Biochemist: A lone histidine sits among the helical residues of this site on sll1783, an uncharacterized ABM domain protein from Synechocystis. The binder is an antibody Fv.

Target: IVVAGNIKVKPDKKEEFIALSQTFIEPSRSEPGCISYSFYEDETEDNSFLFFEVWRNRAALDYHFQTPYFHEFVEKSPDLLAKPAEIKI

Starting design: VH: EVQLVQSGAEVKKPGSSVKVSCKASGGTFLKSKFSWVRQAPGQGLEWMGAILLFYGYANYAQKFQGRVTITADESTSTAYMELSSLRSEDTAVYYCARYLFGKEPYEYWGQGTLVTVSS VL: NFMLTQPHSVSESPGKTVTISCTRSSGSFEDDNVQWYQQRPGSAPTTVIYEDDKRPSGVPDRFSGSIDSSSNSASLTISGLKTEDEADYYCQSYDRSAGAFVFGGGTKLTVL

Co-folded model of the target and the binder:
């Protein structure tokens, strides 16, 4: 299963968002159900990011959504975004 | 204060569908996961599925896959559960439960909605 | 996939302590959180324990949760029993292989 999350952050929140995101990349990659987990910055559009994730199945993705670091992301990230995240699964 | 108010009781015929609503107040709606749990008369609790609002992602128990649809409407702060192809064994009280991501991450429950399936 | 087994009923006198067990048929509780819910007659469930042993605000500290890895079981312990504690109690945990939550069958607590 592929998850693509397109995110645009508030200009003054970019460093905070990068710091938050970096806290869960390695834990996410270490999950048994994670095939890959990547975080990119768009070099052509300021404050724009892509999460590109590949999960073995729906159960693996559902497990990821139960983790403490995912809960922290859902708690904190909405206040950092310039607009609602665009997420495709 | 977190509150969940569900729609009223319904009587349905076999083969029809029901859509139960769950209006939420308190907290940030987008920071929610809504679960749907049913309880047949004299029986225990049965998890049906959930929707994670931030991702717009719903998952369902295998038993209900293909018959249940869980959705949400941010503009009205309301979650929905629709169950199709109703049978008499679907007679139950249907509960919504809201998990609000934050400092005290536990579920708040609605009052329940009785759905009776009879001819 | 697993089942959560609870005793059908337990009873105890006011002021005493009761423990309600929740045994997982396969896999380990160590990897998944356990929740406990109280349901009084005619009422919706309410959360009394989350994340194995944590209490929601407003839940008395006489409610406690624990995990015993050796028996692969969770326990809800209620000390200083009160008549208002008479209810059905359900444990819940996550089934990683199914991507779904599972409830125990429920335990009816009678306070004599």
């Amino acid at each position: 299963i592929v998850v693509a999350g397109n995110i645009k952050v508030k200009p003054d929140k970019k460093e905070e968002f990068i710091a938050l995101s970096q806290t869960f990349i390695e834990p996410s990659r270490s999950e048994p159900g994670c095939i890959s987990y990547s975080f990119y910055e768009d070099e052509t559009e300021d404050n724009s990011f892509l999460f590109f994730e590949v999960w073995r199945n729906r159960a693996a993705l559902d497990y990821h959504f139960q983790t403490p670091y995912f809960h922290e992301f859902v708690e904190k990230s909405p206040d950092l975004l310039a607009k609602p995240a665009e997420i495709k699964i | 204060e977190v509150q969940l108010v569900q729609s009223g009781a319904e009587v349905k015929k076999p083969g029809s569908s029901v859509k139960v609503s769950c209006k939420a107040s308190g907290g940030t709606f987008l920071k929610s996961k809504f679960s749907w749990v049913r309880q047949a008369p004299g029986q225990g609790l049965e998890w049906m599925g959930a929707i994670l609002l931030f991702y717009g992602y719903a998952n369902y128990a295998q038993k209900f896959q293909g018959r249940v649809t869980i959705t949400a409407d941010e503009s009205t702060s309301t979650a929905y559960m629709e169950l199709s192809s109703l049978r008499s064994e679907d007679t139950a009280v249907y509960y919504c439960a809201r998990y609000l991501f934050g400092k005290e991450p536990y579920e708040y429950w609605g009052q329940g909605t009785l759905v009776t399936v009879s001819s | 996939n697993f089942m959560l087994t609870q005793p059908h009923s337990v009873s105890e006198s006011p002021g005493k302590t009761v423990t309600i067990s929740c045994t997982r048929s396969s896999g380990s509780f160590e990897d998944d959180n356990v929740q406990w819910y109280q349901q009084r007659p005619g009422s919706a469930p309410t959360t009394v324990i989350y994340e194995d042993d944590k209490r929601p605000s407003g839940v008395p500290d006489r409610f406690s949760g624990s995990i015993d890895s050796s028996s692969n079981s969770a326990s809800l312990t209620i000390s200083g029993l009160k008549t208002e504690d008479e209810a059905d109690y359900y444990c819940q945990s996550y089934d990683r292989s199914a991507g779904a939550f599972v409830f125990g069958g429920g335990t009816k607590l009678t306070v004599l």

How do they meet?

Structural biologist: Two aromatic side chains of CDR-H3 flank that histidine, H71. CDR-H2 covers a hydrophobic patch around F65, F70 and I87, while CDR-L3 lies against D62, Y63 and Q66. All structures and binding effects here are computed, with no experimental test. Binder residues carry VH or VL, the rest are the target's, and numbering is sequential along each chain.

Biochemist: The first trial is VL P56->A, at a CDR-L2 proline with no stable target contact. What happens?

Structural biologist: Predicted affinity is essentially unchanged. Alanine is also out of reach, so the starting design remains our template, the best design so far.

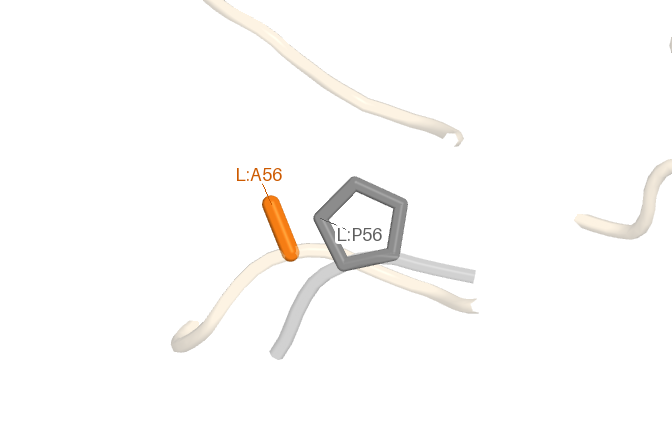
VL P56->A, with the old side chain gray, the new one orange, and no target residue (otherwise blue) close enough to draw. In every panel, a dashed line is a polar contact in that particular model; the text counts only contacts that most of the models share.

Biochemist: And VL A100->S, at a CDR-L3 position that also lacks a lasting contact?

Structural biologist: The predicted effect is neutral. The added hydroxyl finds no steady partner on the target, and alanine stays.

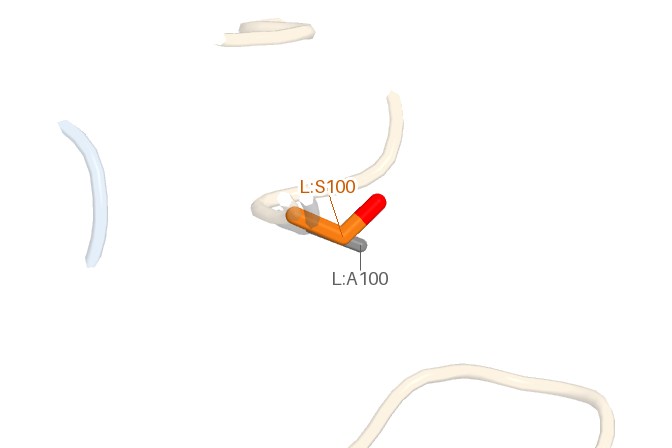
VL A100->S, with no target residue in range.

Biochemist: VL F101 rests against Q66. What about VL F101->S?

Structural biologist: Predicted affinity holds level, and the template stands. Serine loses Q66, but VL R96 now touches it, which may compensate.

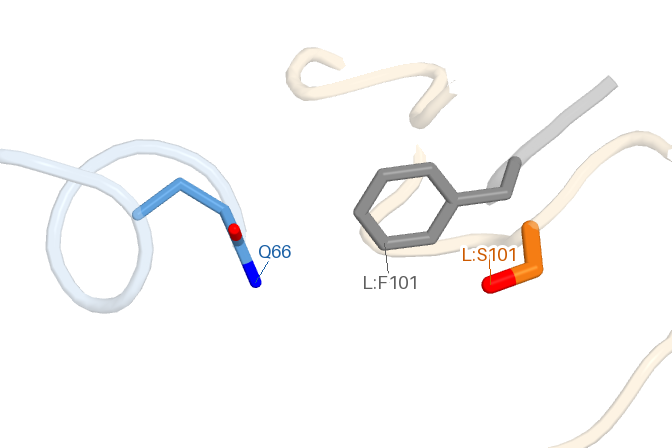
VL F101->S beside target Q66.

Biochemist: Next come VH G102->T, VH P105->K and VL Y94->F. The glycine grazes E75, the proline has no stable contact, and the tyrosine lies against D62, Y63 and Q66, hydrogen bonding to the Y63 backbone.

Structural biologist: Predicted affinity rises sharply, and this becomes the template. The VH T102 backbone hydrogen bonds to H71, and VH K105 leans on that histidine. VL F94 keeps the tyrosine's packing without its hydrogen bond. Enclosing H71 more fully may help, but no substitution can take sole credit.

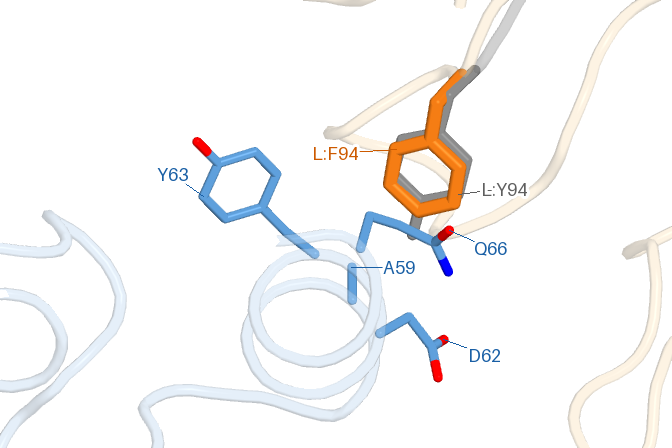
VL Y94->F with target A59, D62, Y63 and Q66.

Biochemist: What does VH E107->L do? That CDR-H3 glutamate has no regular partner on the target.

Structural biologist: Predicted affinity hardly moves. Leucine finds no partner either, suggesting the charge matters little, and it is not adopted.

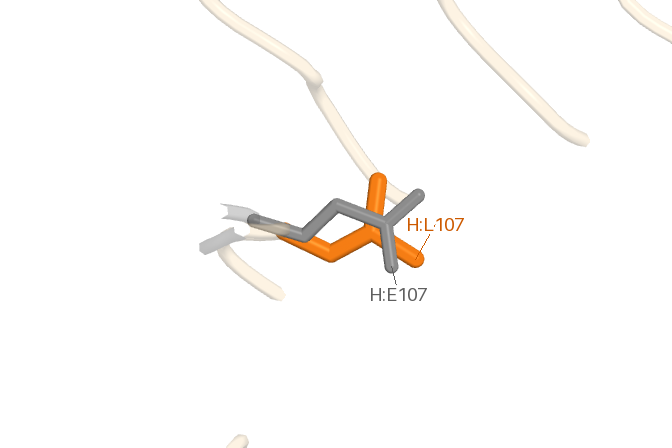
VH E107->L, with no target residue nearby.

Biochemist: Consider VH K105->S, VL F94->W and VL R96->P. The lysine touches H71, the phenylalanine spans D62, Y63 and Q66, and the arginine packs and hydrogen bonds with Y63.

Structural biologist: The predicted effect is negative, so the template stays. Serine hydrogen bonds to H71, but tryptophan holds only D62 and Q66, and proline merely brushes A59. Letting go of Y63 is a plausible cost.

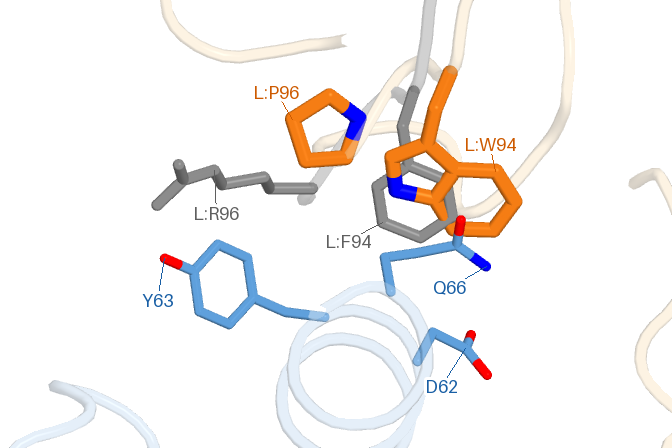
VL F94->W and VL R96->P with target D62, Y63 and Q66.

Biochemist: How about VH K31->N, VL A98->T and VL G99->K? The CDR-H1 lysine touches E75 and P78, hydrogen bonds to the E75 backbone and forms a salt bridge with D79. The alanine skims A59, the glycine A59 and D62.

Structural biologist: Predicted affinity falls steeply, and the set is dropped. The antibody cannot be placed reliably, so its new contacts are unknown. Losing the salt bridge or crowding the glycine's position could be responsible.

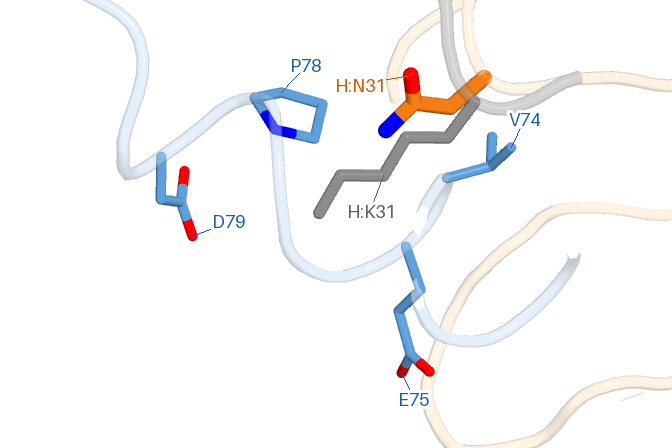
VH K31->N with target V74, E75, P78 and D79.

Biochemist: And VH Y106->R with VL D53->S, where neither original residue consistently meets the target?

Structural biologist: Predicted affinity increases slightly, and both enter the template. Neither new residue engages the target, and VL R96 loses its hydrogen bond to Y63, so the contacts do not explain the gain.

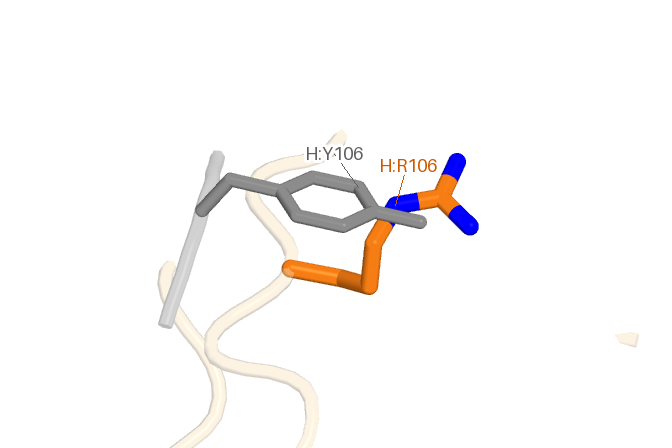
VH Y106->R, with no target residue close enough to show.

Biochemist: What does VL A100->S do on this template, where the alanine still has no firm contact?

Structural biologist: Again the predicted effect is neutral, and alanine stays. Serine remains unengaged. Elsewhere, hydrogen bonds appear from VH K33 to Q66 and VL R96 to Y63, without evident net benefit.

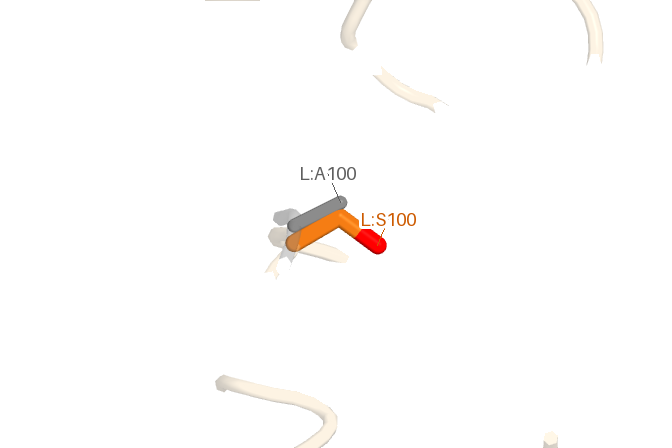
VL A100->S, with no target residue within drawing distance.

Biochemist: Now VH Y99->F and VH F101->Y. The tyrosine packs and hydrogen bonds with H71, while the phenylalanine touches H71 and V74.

Structural biologist: Predicted affinity stays about the same, and neither is kept. Both rings retain their packing, though VH F99 cannot make the hydrogen bond. Ring contact may matter more here than hydroxyl placement.

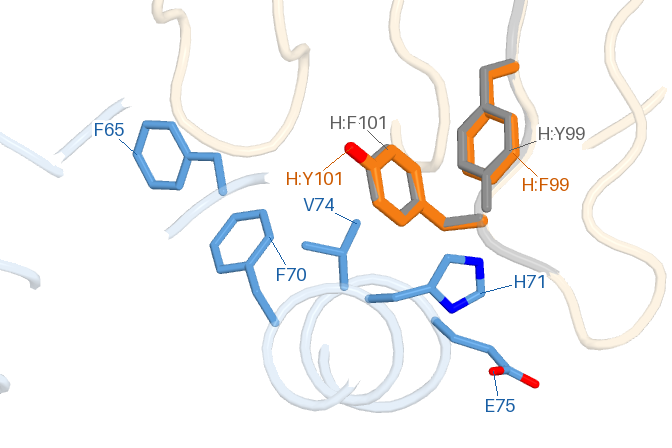
VH F101->Y and VH Y99->F with target F65, F70, H71, V74 and E75.

Biochemist: What of VH K105->P, VL D32->K and VL F94->W? The lysine meets H71, the CDR-L1 aspartate grazes Y63, and the phenylalanine covers D62, Y63 and Q66.

Structural biologist: Predicted affinity decreases, leaving the template in place. Proline still touches H71, VL K32 has no stable contact, and tryptophan again misses Y63. VL F101 also loses Q66. The larger indole may fit poorly, although it never appears alone.

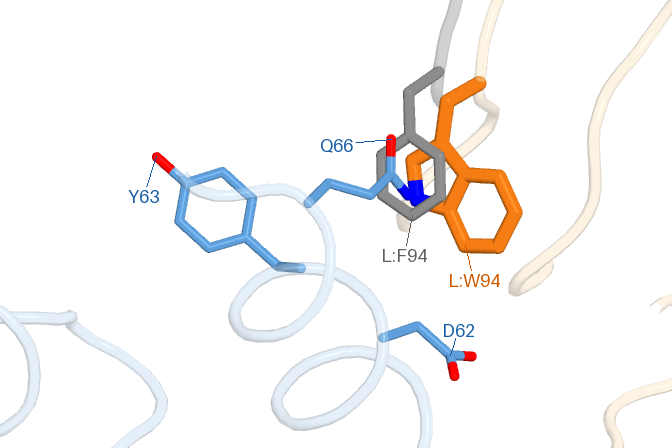
VL F94->W with target D62, Y63 and Q66.

Biochemist: Take VH F101->N with VH K105->H. Both original residues touch H71, and the phenylalanine also reaches V74.

Structural biologist: The pair has a negative predicted effect and is set aside. Asparagine keeps H71 but loses V74, the new histidine makes no lasting contact, and VH Y99 loses its hydrogen bond. Thinner packing around H71 and V74 is the likely reason.

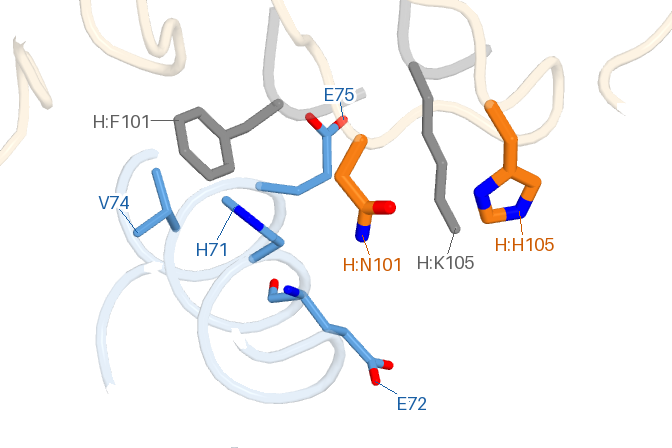
VH F101->N and VH K105->H with target H71, E72, V74 and E75.

Biochemist: Then VH K31->H, VH F101->E and VL F94->L? The lysine holds E75, P78 and D79; the VH ring, H71 and V74; the VL ring, D62, Y63 and Q66.

Structural biologist: There is a large fall in predicted affinity, so none is retained. Histidine keeps only P78, and leucine loses D62. Glutamate hydrogen bonds to H71 and touches V74 and E75. Removing a salt bridge while adding negative charge beside E75 probably suits this acidic stretch badly.

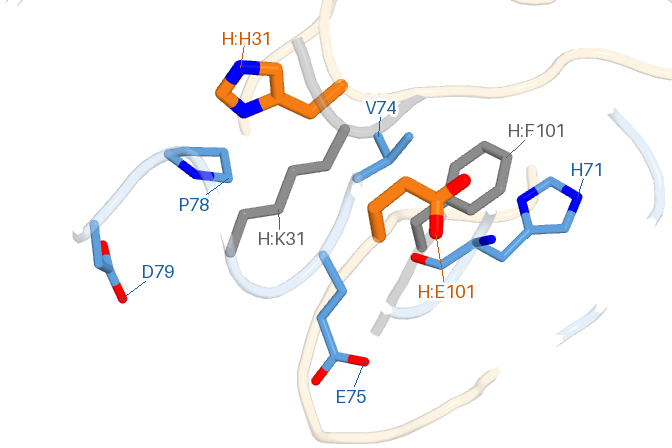
VH F101->E and VH K31->H with target H71, V74, E75, P78 and D79.

Biochemist: Another trial combines VH A58->T, VH T102->N and VL F101->A. The alanine has no steady partner, the threonine's backbone bonds to H71, and the phenylalanine touches Q66.

Structural biologist: Predicted affinity falls, and the template holds. VH T58 makes a backbone hydrogen bond to target R58, and asparagine preserves the one to H71. VL A101 loses Q66, while VL F94 slips off Y63. Looser CDR-L3 packing may contribute, but VL S101 was tolerated earlier, so the missing ring is an uncertain explanation.

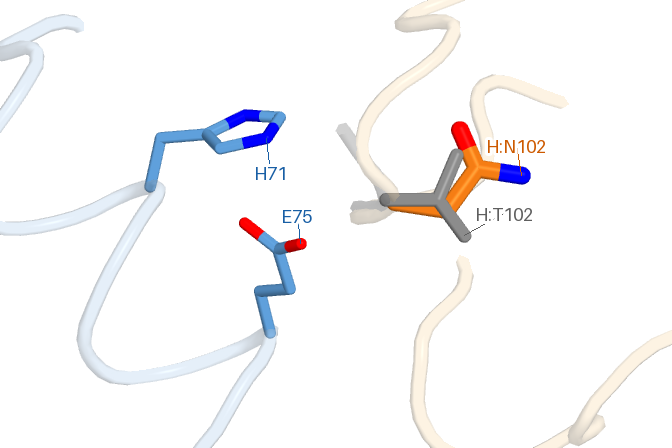
VH T102->N with target H71 and E75.

Biochemist: VH R106->Y and VL F94->Y restore starting residues. The arginine has no stable contact, and the phenylalanine lies on D62, Y63 and Q66. What follows?

Structural biologist: Predicted affinity decreases, so neither reversion stays. VH Y106 remains unengaged, and VL Y94 touches D62 and Q66 but not Y63. This hints that the VL position prefers a ring without a hydroxyl, though the VH substitution may share responsibility.

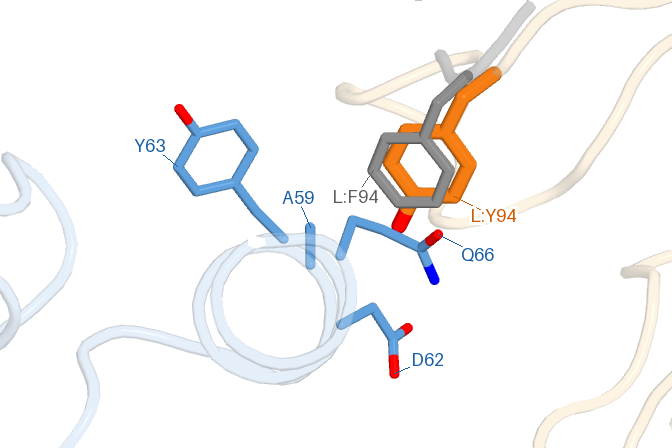
VL F94->Y with target A59, D62, Y63 and Q66.

Biochemist: What about VH F54->Y, VH Y99->N and VL F94->N? The first sits among F73, V74, P78, L81 and I87, the second bonds to H71, and the third spans D62, Y63 and Q66.

Structural biologist: The predicted effect is strongly negative, and all are discarded. VH Y54 hydrogen bonds to S77 and reaches A85 but leaves F73 and I87. VH N99 loses H71, and VL N94 only skims Q66. Lost aromatic packing across the site probably outweighs the new polar contacts.

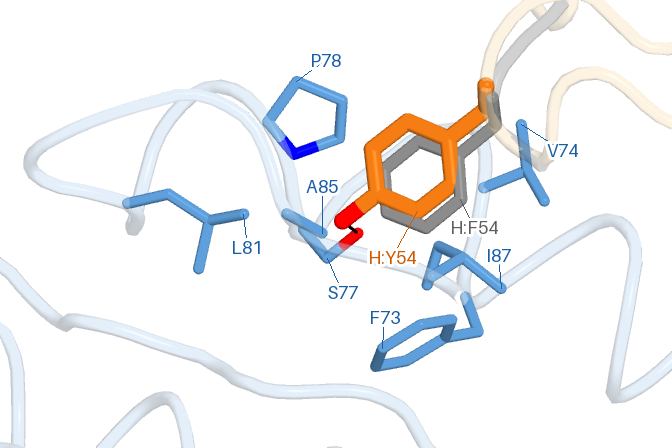
VH F54->Y with target F73, V74, S77, P78, L81, A85 and I87.

Biochemist: And VH Y55->W with VH Y99->Q? The former tyrosine rests on F65, F70 and I87, and the latter packs and bonds with H71.

Structural biologist: Predicted affinity is little changed, so the template remains. Tryptophan keeps those contacts and adds G5, I7, A85 and E86, while glutamine scarcely reaches H71. A gain and a loss may cancel, or both may be small.

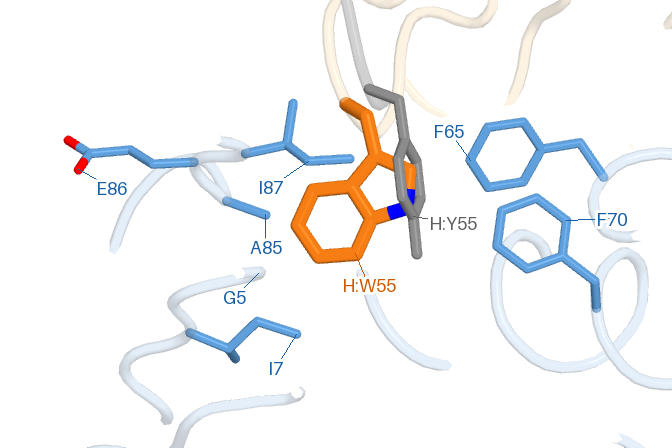
VH Y55->W with target G5, I7, F65, F70, A85, E86 and I87.

Biochemist: What does VL A98->T do alone, where alanine just brushes A59?

Structural biologist: Predicted affinity rises slightly, and threonine joins the template. It lightly touches A59 and D62, perhaps filling a little space at the rim. The earlier steep fall involving this substitution therefore more likely came from VH K31->N, VL G99->K or their combination.

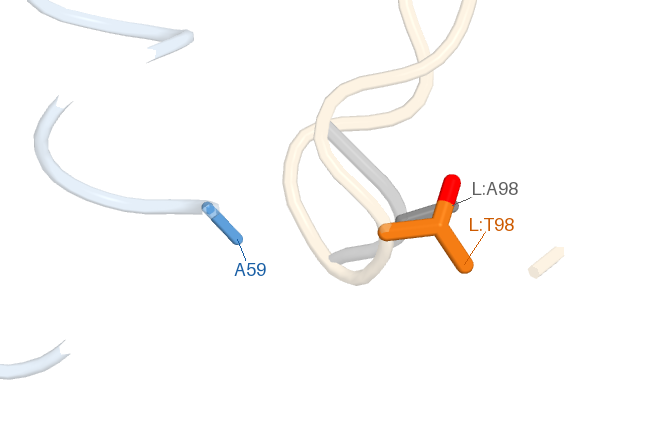
VL A98->T beside target A59.

Biochemist: Which design comes out best overall?

Structural biologist: This one, carrying VH G102->T, VH P105->K, VH Y106->R, VL D53->S, VL Y94->F and VL A98->T. Its predicted affinity is far above the start's, and its interface is modelled confidently.

Final design: VH: EVQLVQSGAEVKKPGSSVKVSCKASGGTFLKSKFSWVRQAPGQGLEWMGAILLFYGYANYAQKFQGRVTITADESTSTAYMELSSLRSEDTAVYYCARYLFTKEKREYWGQGTLVTVSS VL: NFMLTQPHSVSESPGKTVTISCTRSSGSFEDDNVQWYQQRPGSAPTTVIYEDSKRPSGVPDRFSGSIDSSSNSASLTISGLKTEDEADYYCQSFDRSTGAFVFGGGTKLTVL

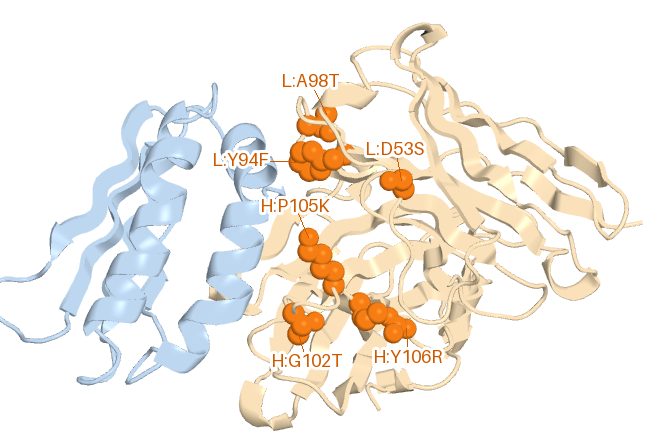
The final complex, with the target pale blue, the binder pale orange and side chains that differ from the start as orange spheres.

Biochemist: So what does this target want from a binder?

Structural biologist: The predictions favor a largely aromatic surface with polar anchors. VH L52, VH F54, VH Y55 and VH Y57 cover the hydrophobic patch, with the last also hydrogen bonding to R58 and D62. Around H71, they favor phenylalanine or tyrosine at VH position 101, the backbone bond from VH T102 and packing from VH K105, with some latitude at VH Y99. Lysine at VH position 31 complements E75 and D79, while VL F94 and VL R96 hold Y63.

They disfavor losing that lysine, placing an acid near E75, exchanging several interface rings for small polar side chains, and pulling CDR-L3 off Y63. Those warnings come from combined substitutions, so they apply more firmly to each patch than to any single residue.